Designing a minibinder for an SRPBCC family protein

How does a small protein cover a greasy surface while also satisfying the charges around it? This site, on an SRPBCC family protein from Candidatus Bathyarchaeota archaeon, mixes aromatic and aliphatic side chains with several lysines, an arginine, a few acids and loop backbone available for hydrogen bonds.

The target sequence: MSKPQTKHNNAIRESRESCSKILIEVLSIDERDQMDHIEKTIEIKASLEKVWDLISNVERIPEWAKGYTEKETITSKQRRGKGVTTHEVGVAFGKLYEKDFTITEWVEKKKIVFESVSGWPWKGLWAMKPVKNGTMFTYAVDFELPFVVPRLKEVFRKKYEKLLEEWLQNIKTILEK

Our starting binder, 63 residues long: MDIAETIVNPKYSAMERDDQKLFKDFLSEVLNGDSPDSKALRKEMYRLLTPEEIEAYEKIANQ

Computed backbone of the complex, before any changes:
């Protein structure tokens, strides 16, 4: 494996990251303006329609978001599409929480985007597309944890990445039965 | 108090009151709670943060 360009690209990437850290320190704006992003993808041996039917039925979230979401209830008159609102009840860090979401994008059999109505900024994306042997499903989250400093955010990020991986595996298990 | 808000979260005082309460309740659980996740995060906080940062979190949690 001989790719001298890889070493050159790494050096350029490292230089850009170092400059970004300096700018954040000087302006004190990028730390507050930069959202964290987590994105996980899994291939599911099921048709696009079956994946969509599970994912778009938001009241079924507790079936796969185990360990956190205990109930998801549609609170709007409409039950599908952009503008649906939900109320979520779950358990996090040993405590009951409640949170409201709004669906901000809905493209049949392609994607749903949702975001928190209150509380910490939290924006989620569920995306899917057909692939040779099934469906590729992606769960991505943009979030801000204004209560934690950068060095502590990485601990939270790792825990949440593991949770997302578990949820994706649960979805796969449900759909491949 | 203002210094703690600047060190921990420069946006804390600009948050809506319900969001401030949620942040405070989260910190209280992390610092004082009994769940395995809270204990693990607390251990990392004491390992990674300065005494000033820990004090700032404690002040917010006890408001």

Every structure and binding outcome here comes from computation, and none has been measured.

At the start, binder helix 2 lies against target F93, W120 and F147, helix 3 meets the target helix carrying L152, V155 and K159, and helix 4 reaches target F147 and R151. Each step mutates the template, meaning the best design so far. Mutations are always in the binder, and target residues are identified as such.

1. Is the design a worse binder than the template after F26->Y and E44->D? Prediction: yes, it binds worse. In the template, F26 in helix 2 rests against target F93, W120 and F147, and E44 in helix 3 touches target V155. The variant cannot be placed reliably, so its contacts are unknown. A hydroxyl among aromatic rings may be costly, but the shorter acid could also matter. We keep the starting design.

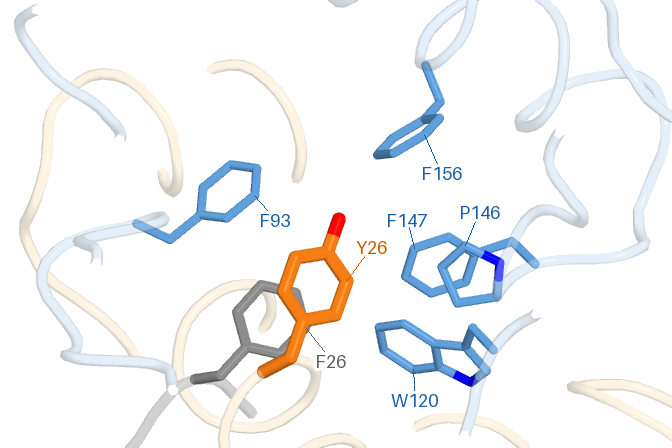
F26->Y near target F93, W120, F147 and F156, with the old side chain gray, the new one orange and target residues blue. Dashes in these pictures mark polar contacts in a single prediction; only those that persist from model to model count as bonds in the text.

2. Can you tell me whether L22->F with E29->Y weakens or strengthens the grip? Prediction: it strengthens it greatly. Both positions lie in helix 2. L22 touches only target W120, whereas F22 also reaches target F93 and F156. Position 29 keeps target F93 and trades target K95 for K159. The binder shifts, and D37 gains a salt bridge to target K162, although F26 leaves target F147. The new rings plausibly cover the aromatic patch more fully, but we cannot divide the credit. This becomes the template.

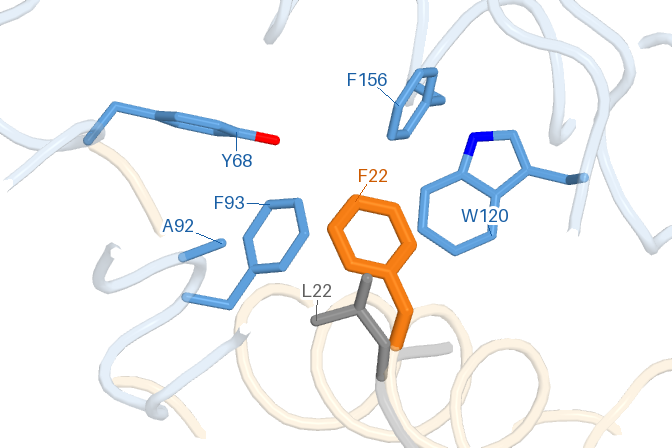
L22->F among target Y68, A92, F93, W120 and F156, with the old binder laid onto the new pose.

3. Would the M45->L variant outcompete the template for the target? Prediction: no, it would plausibly lose. M45 in helix 3 leans on target L152. Leucine keeps that contact and adds target V155, so the contacts do not explain the loss. Perhaps flexible, unbranched methionine simply fits this space better. M45 stays.

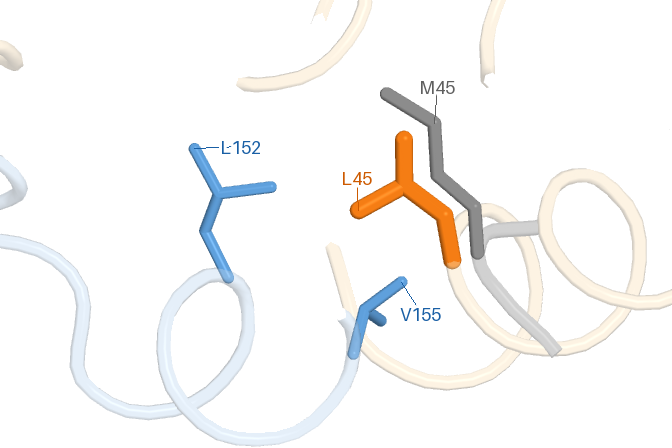
M45->L beside target L152 and V155.

4. What is your best estimate: does A40->D with M45->L strengthen, weaken or preserve binding? Prediction: it weakens binding. Position 40 in helix 3 has no lasting contact with the target as either residue. Position 45 moves from target L152 to V155 as the binder shifts. Since M45->L loses on its own, it may account for this result without any harm from the aspartate. Neither is kept.

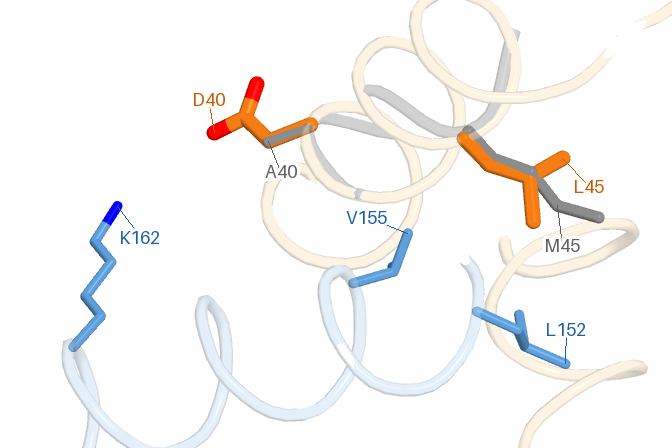
M45->L and A40->D with target L152, V155 and K162, the old binder laid onto the new pose.

5. Do F23->N and D25->N strengthen the binder's hold? Prediction: no, binding gets much weaker. In helix 2, F23 lies against target L145 and F147, while N23 instead hydrogen bonds to the backbone of target P146. Position 25 keeps target K95 but loses target F93. The pose changes, and D19 and K21 lose their hydrogen bonds to target backbone. The new polar contact seems not to repay these losses, though either mutation could be responsible. The template stands.

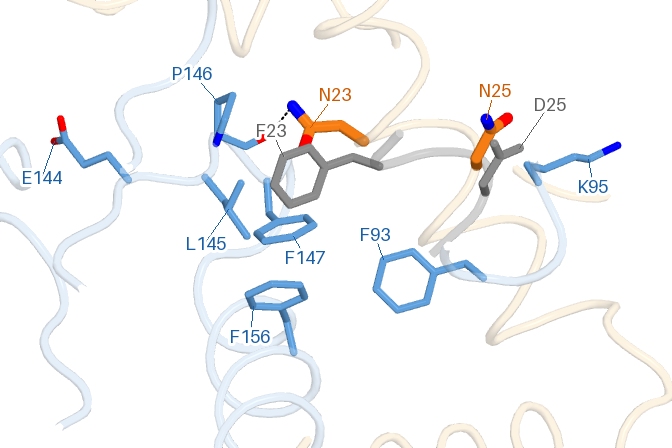
F23->N and D25->N near target F93, K95, L145, P146 and F147.

6. Is the design a worse binder after F22->M and D25->P? Prediction: yes, far worse. M22 keeps target W120 and picks up target A92 and K95, but gives up the ring's contacts with target F93 and F156. P25 also loses target F93. Proline within helix 2 removes a backbone hydrogen bond donor, so a distorted helix may compound the loss of aromatic packing. We discard both.

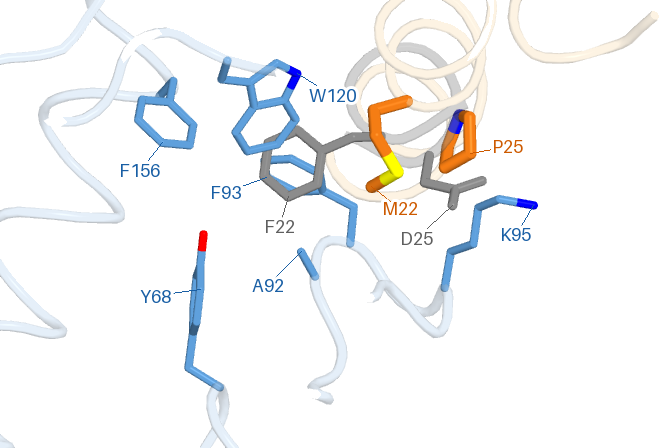
F22->M and D25->P near target A92, F93, K95, W120 and F156.

7. Would you say M15->A with L49->I weakens or strengthens the grip? Prediction: it weakens it. Both are loop positions. M15 only grazes target P146, and alanine makes no stable contact. I49 touches target R151 and L152 just as leucine does, but M45 comes away from target L152. Branching closer to the backbone may disturb the neighboring packing, although the effect of trimming M15 cannot be separated out. Neither goes forward.

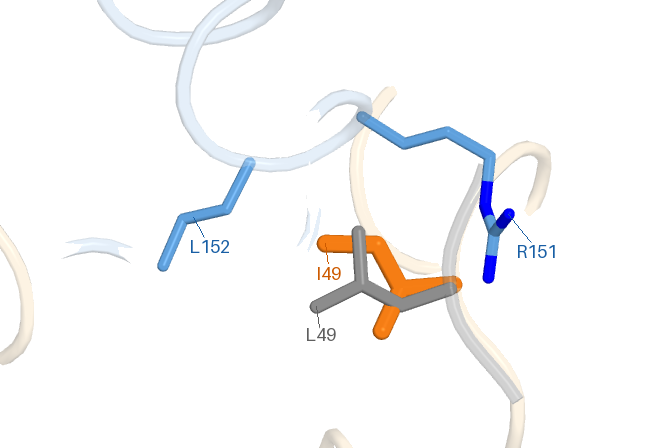
L49->I beside target R151 and L152, with the old binder laid onto the new pose.

8. Would a variant with K21->L and L41->F outcompete the template? Prediction: no, it would plausibly lose by a wide margin. K21 in helix 2 hydrogen bonds to the backbone of target L96, which a leucine side chain cannot do. In helix 3, F41 meets the same target V155 and K159 as L41, while nearby D37 loses its salt bridge to target K162. A missing polar anchor and extra bulk could both contribute. The template is unchanged.

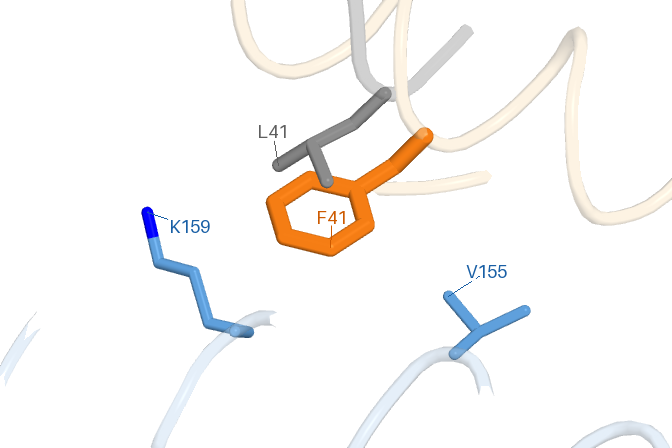
L41->F beside target V155 and K159.

9. By your estimate, does Y29->W strengthen, weaken or preserve binding? Prediction: it weakens binding. Either ring at this helix 2 position lies against target F93 and K159, but with tryptophan the salt bridge from D37 to target K159 disappears. The larger ring finds no new partner and may interfere with that lysine's pairing. We keep Y29.

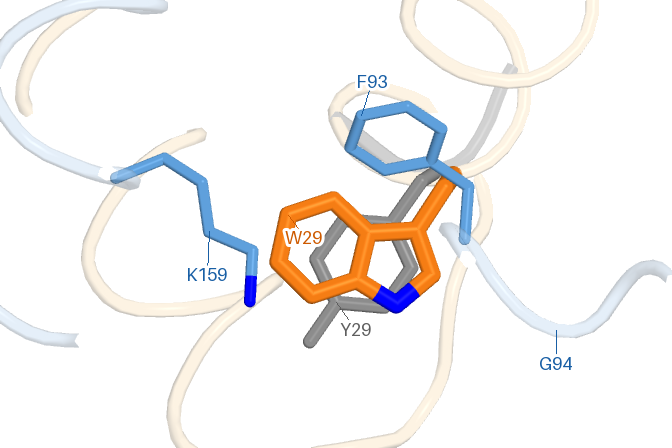
Y29->W near target F93, G94 and K159.

10. Does R17->P strengthen how the binder holds the target? Prediction: yes, it strengthens binding. Neither residue makes a persistent contact with the target, so the interface offers no direct explanation. Position 17 lies at the beginning of helix 2, where proline is often tolerated and may steady the backbone. Removing a positive charge from a binder facing a lysine-rich site might also help. P17 joins the template.

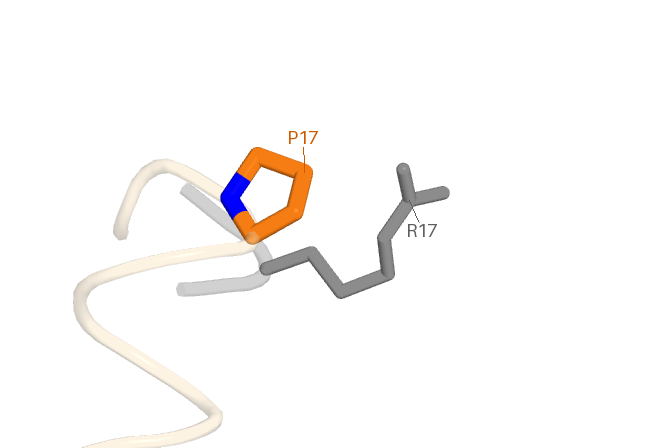
R17->P, with no target residue close enough to be drawn.

11. Is the design a worse binder than this template after D25->A and Y29->R? Prediction: yes, it binds much worse. Both helix 2 residues touch target F93 in the template, and D25 also meets target K95. No trustworthy pose emerges for the variant, so we can only reason from chemistry. It loses a ring beside the aromatic patch and becomes more positive near target lysines, and either change could hurt. Both mutations are dropped.

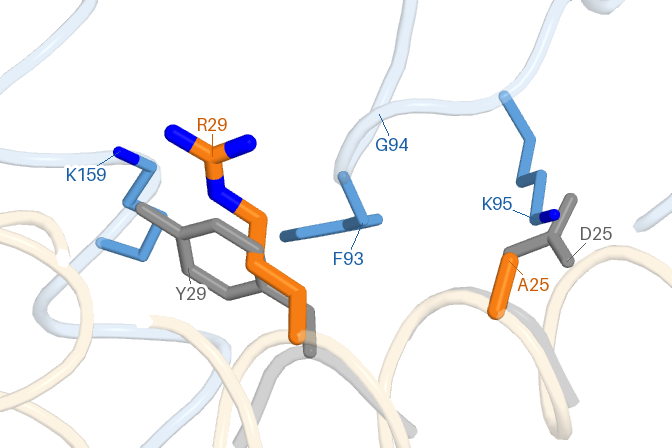
Y29->R and D25->A near target F93, G94, K95 and K159.

12. Can you tell me whether Y29->F with P36->E loosens or tightens the grip? Prediction: it loosens it. F29 keeps target F93 and adds target K159, which Y29 does not steadily touch in the current template. Position 36 stays clear of the target either way, so the contacts do not explain the loss. Proline may help shape the start of helix 3, but this pair does not isolate its role. The template remains.

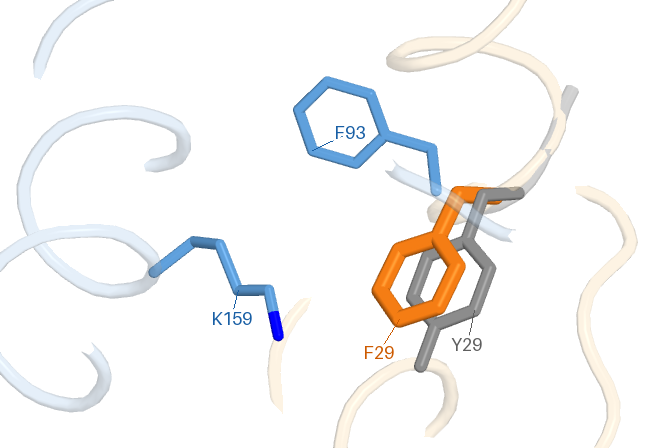
Y29->F beside target F93 and K159.

13. Would the L49->F variant outcompete the template? Prediction: no, it would plausibly lose. In this loop, phenylalanine touches target R151 and L152, as leucine does. The losses appear over in helix 2, where D19 gives up target G119 and its hydrogen bond to the backbone of target W120, and F23 leaves that tryptophan. The bulkier residue may subtly alter how the binder seats. L49 stays.

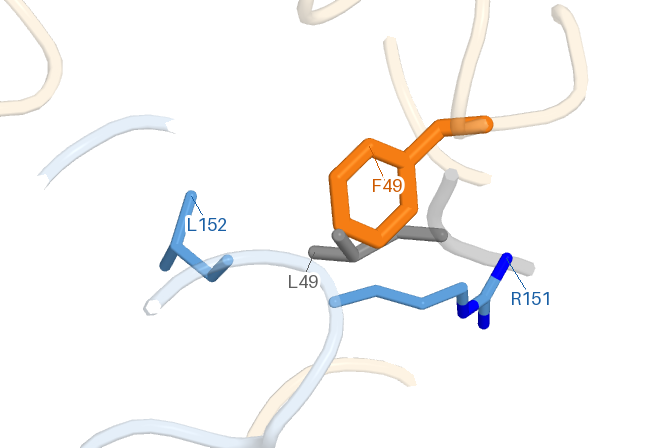
L49->F beside target R151 and L152.

14. What would you estimate for M45->H: stronger, weaker or preserved binding? Prediction: much weaker. Histidine at this helix 3 position touches target V155 instead of L152. Farther off, D19 exchanges its contacts with target G119 and W120 for a hydrogen bond to target S118. A rigid, polar ring probably suits this aliphatic surface poorly, and the leucine result suggests that shape matters too. We retain methionine.

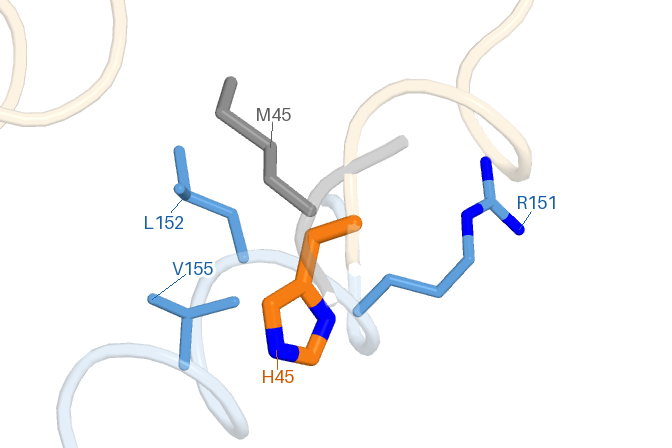
M45->H near target R151, L152 and V155.

15. Do Y12->K and L48->V strengthen the hold on the target? Prediction: no, binding gets far weaker. Loop residue Y12 brushes target F147, while lysine finds no regular partner. In helix 3, position 48 keeps its backbone hydrogen bond to target R151, but its packing moves from target E154 to R151. Valine is less favorable in helices, and lysine adds positive charge against a basic site, so either might be to blame. Neither is kept.

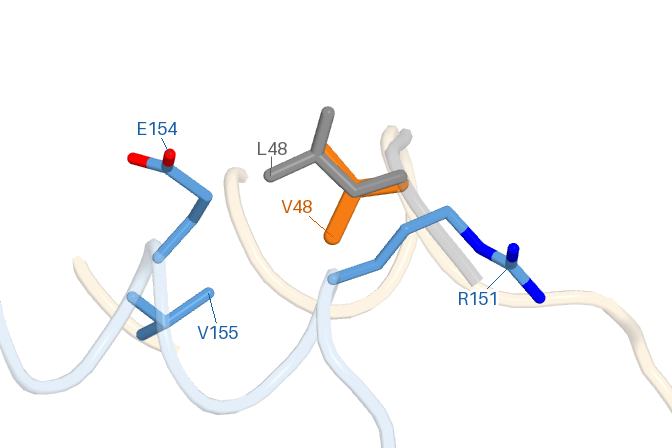
L48->V near target R151, E154 and V155.

16. Is the design a worse binder after F26->W and D37->Y? Prediction: yes, by a large margin. F26 in helix 2 nestles among target F93, L152, V155 and F156, and D37 in helix 3 forms salt bridges with target K159 and K162. The variant's placement is too uncertain to read contacts from. Tryptophan may overfill the space, and tyrosine cannot supply the acid's charge. The template stands.

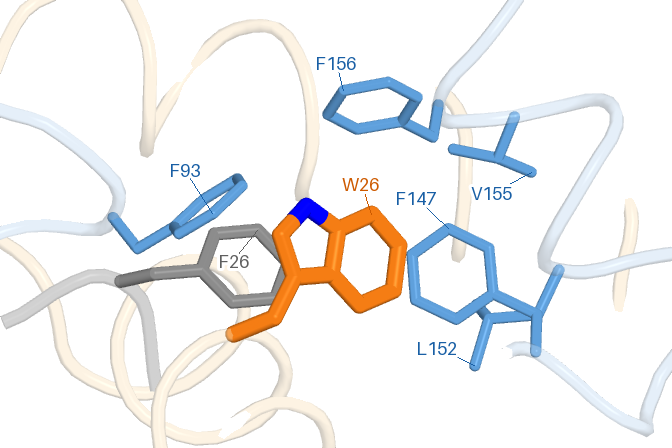
F26->W among target F93, F147, L152, V155 and F156.

17. Would you say Y29->F with Y57->F weakens or strengthens the grip? Prediction: it strengthens it. In helix 4, Y57 hydrogen bonds to the backbone of target F147 and V149. F57 forfeits those bonds but lies against target V149 as well as F147 and L152. F29 keeps target F93 and adds target K159. Elsewhere, I7 gains target V149, and Y12 reaches target W120 and hydrogen bonds to target E144. Closer nonpolar packing may outweigh the lost bonds. Y29->F also appears in the losing pair of step 12, but neither mutation is tested alone. Both enter the template.

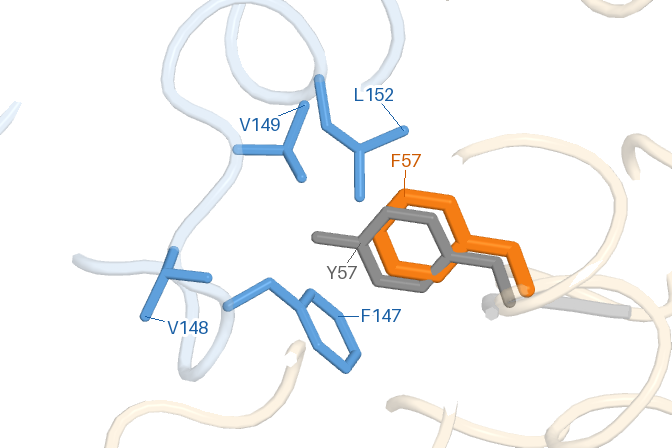
Y57->F near target F147, V148, V149 and L152.

18. Would a variant with F23->N and L49->F outcompete this template? Prediction: plausibly not; they look evenly matched. F23 touches target W120, L145, P146 and F147. In a shifted pose, N23 hydrogen bonds to the backbone of target P146 and V148 and rests against target F147 and V148. F49 keeps target R151 and L152 but loses target V149, and I7 and V8 lose contacts too. Each mutation has appeared in a losing design, so the new hydrogen bonds may compensate in this particular setting. We keep the template.

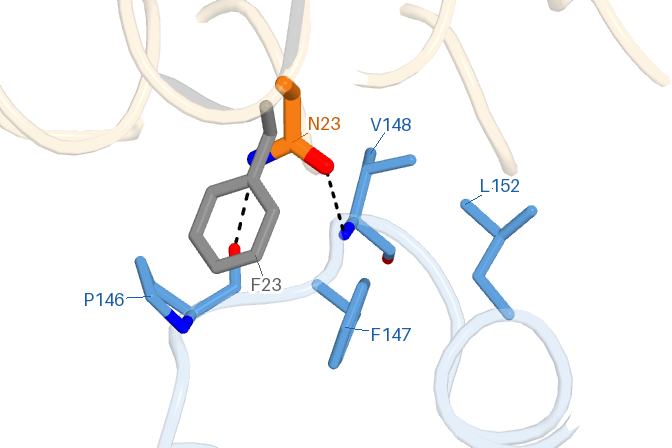
F23->N near target P146, F147, V148 and L152, with the old binder laid onto the new pose.

19. By your best estimate, do Y12->M and L41->Q strengthen, weaken or preserve binding? Prediction: they weaken it greatly. Loop residue Y12 now lies against target W120 and P146 and hydrogen bonds to target E144, and methionine keeps none of this. In helix 3, Q41 retains target V155 but loses target K158 and K159. I7 and V8 also lose contacts with the target loop. Both mutations plausibly remove useful packing, and neither is carried forward.

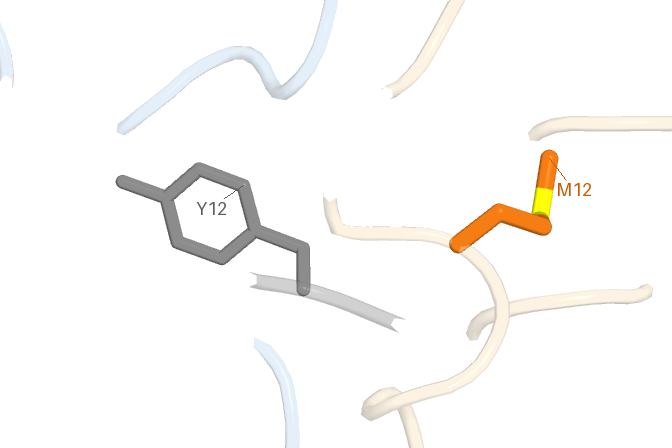
Y12->M, with the old binder laid onto the new pose and no target residue close enough to be drawn.

The best design overall comes from step 17. Relative to the start it carries R17->P, L22->F, E29->F and Y57->F, and it is predicted to bind far better, with a confidently modelled interface.

Its sequence: MDIAETIVNPKYSAMEPDDQKFFKDFLSFVLNGDSPDSKALRKEMYRLLTPEEIEAFEKIANQ

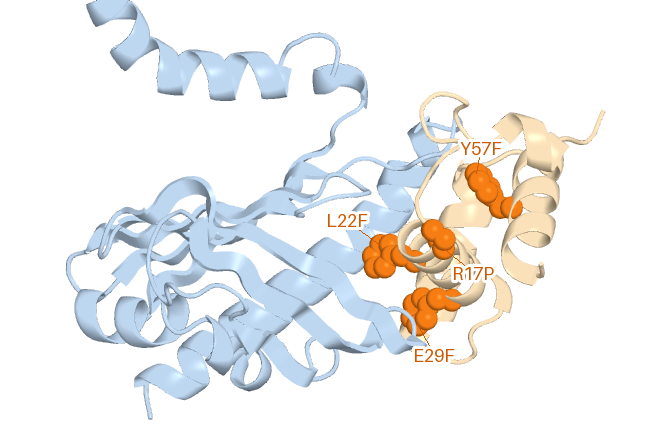
The whole final complex, with the target pale blue, the binder pale orange and side chains that differ from the start as orange spheres.

So what does this target want from a binder? The predictions favor an aromatic face on helix 2, with F22, F26 and F29 gathered around target F93. F23 covers target W120 and the loop around target F147, although asparagine can serve there in one combination by bonding to backbone. Along target V149 to K159, the favored residues are nonpolar: L41, an unbranched M45, L49 and F57. Away from the interface, proline is favored at the start of helix 2.

Around that core, the predictions favor keeping acids opposite the target's bases: D19 with target K99, D25 beside target K95, D37 with target K159 and K162, E44 with target K158, and E53 with target R151. Hydrogen bonds from Y12, K21 and the backbone of I7, N9 and L48 complete the rim.

The predictions generally disfavor larger rings at positions 26 and 29, extra bulk at 41 and 49, polar replacements at 41 and 45, proline in the middle of helix 2, and added positive charge. Many of these warnings come from paired mutations, so the firmest are those tested alone: avoid tryptophan at 29 and leucine or histidine at 45, and do not introduce phenylalanine at 49 by itself.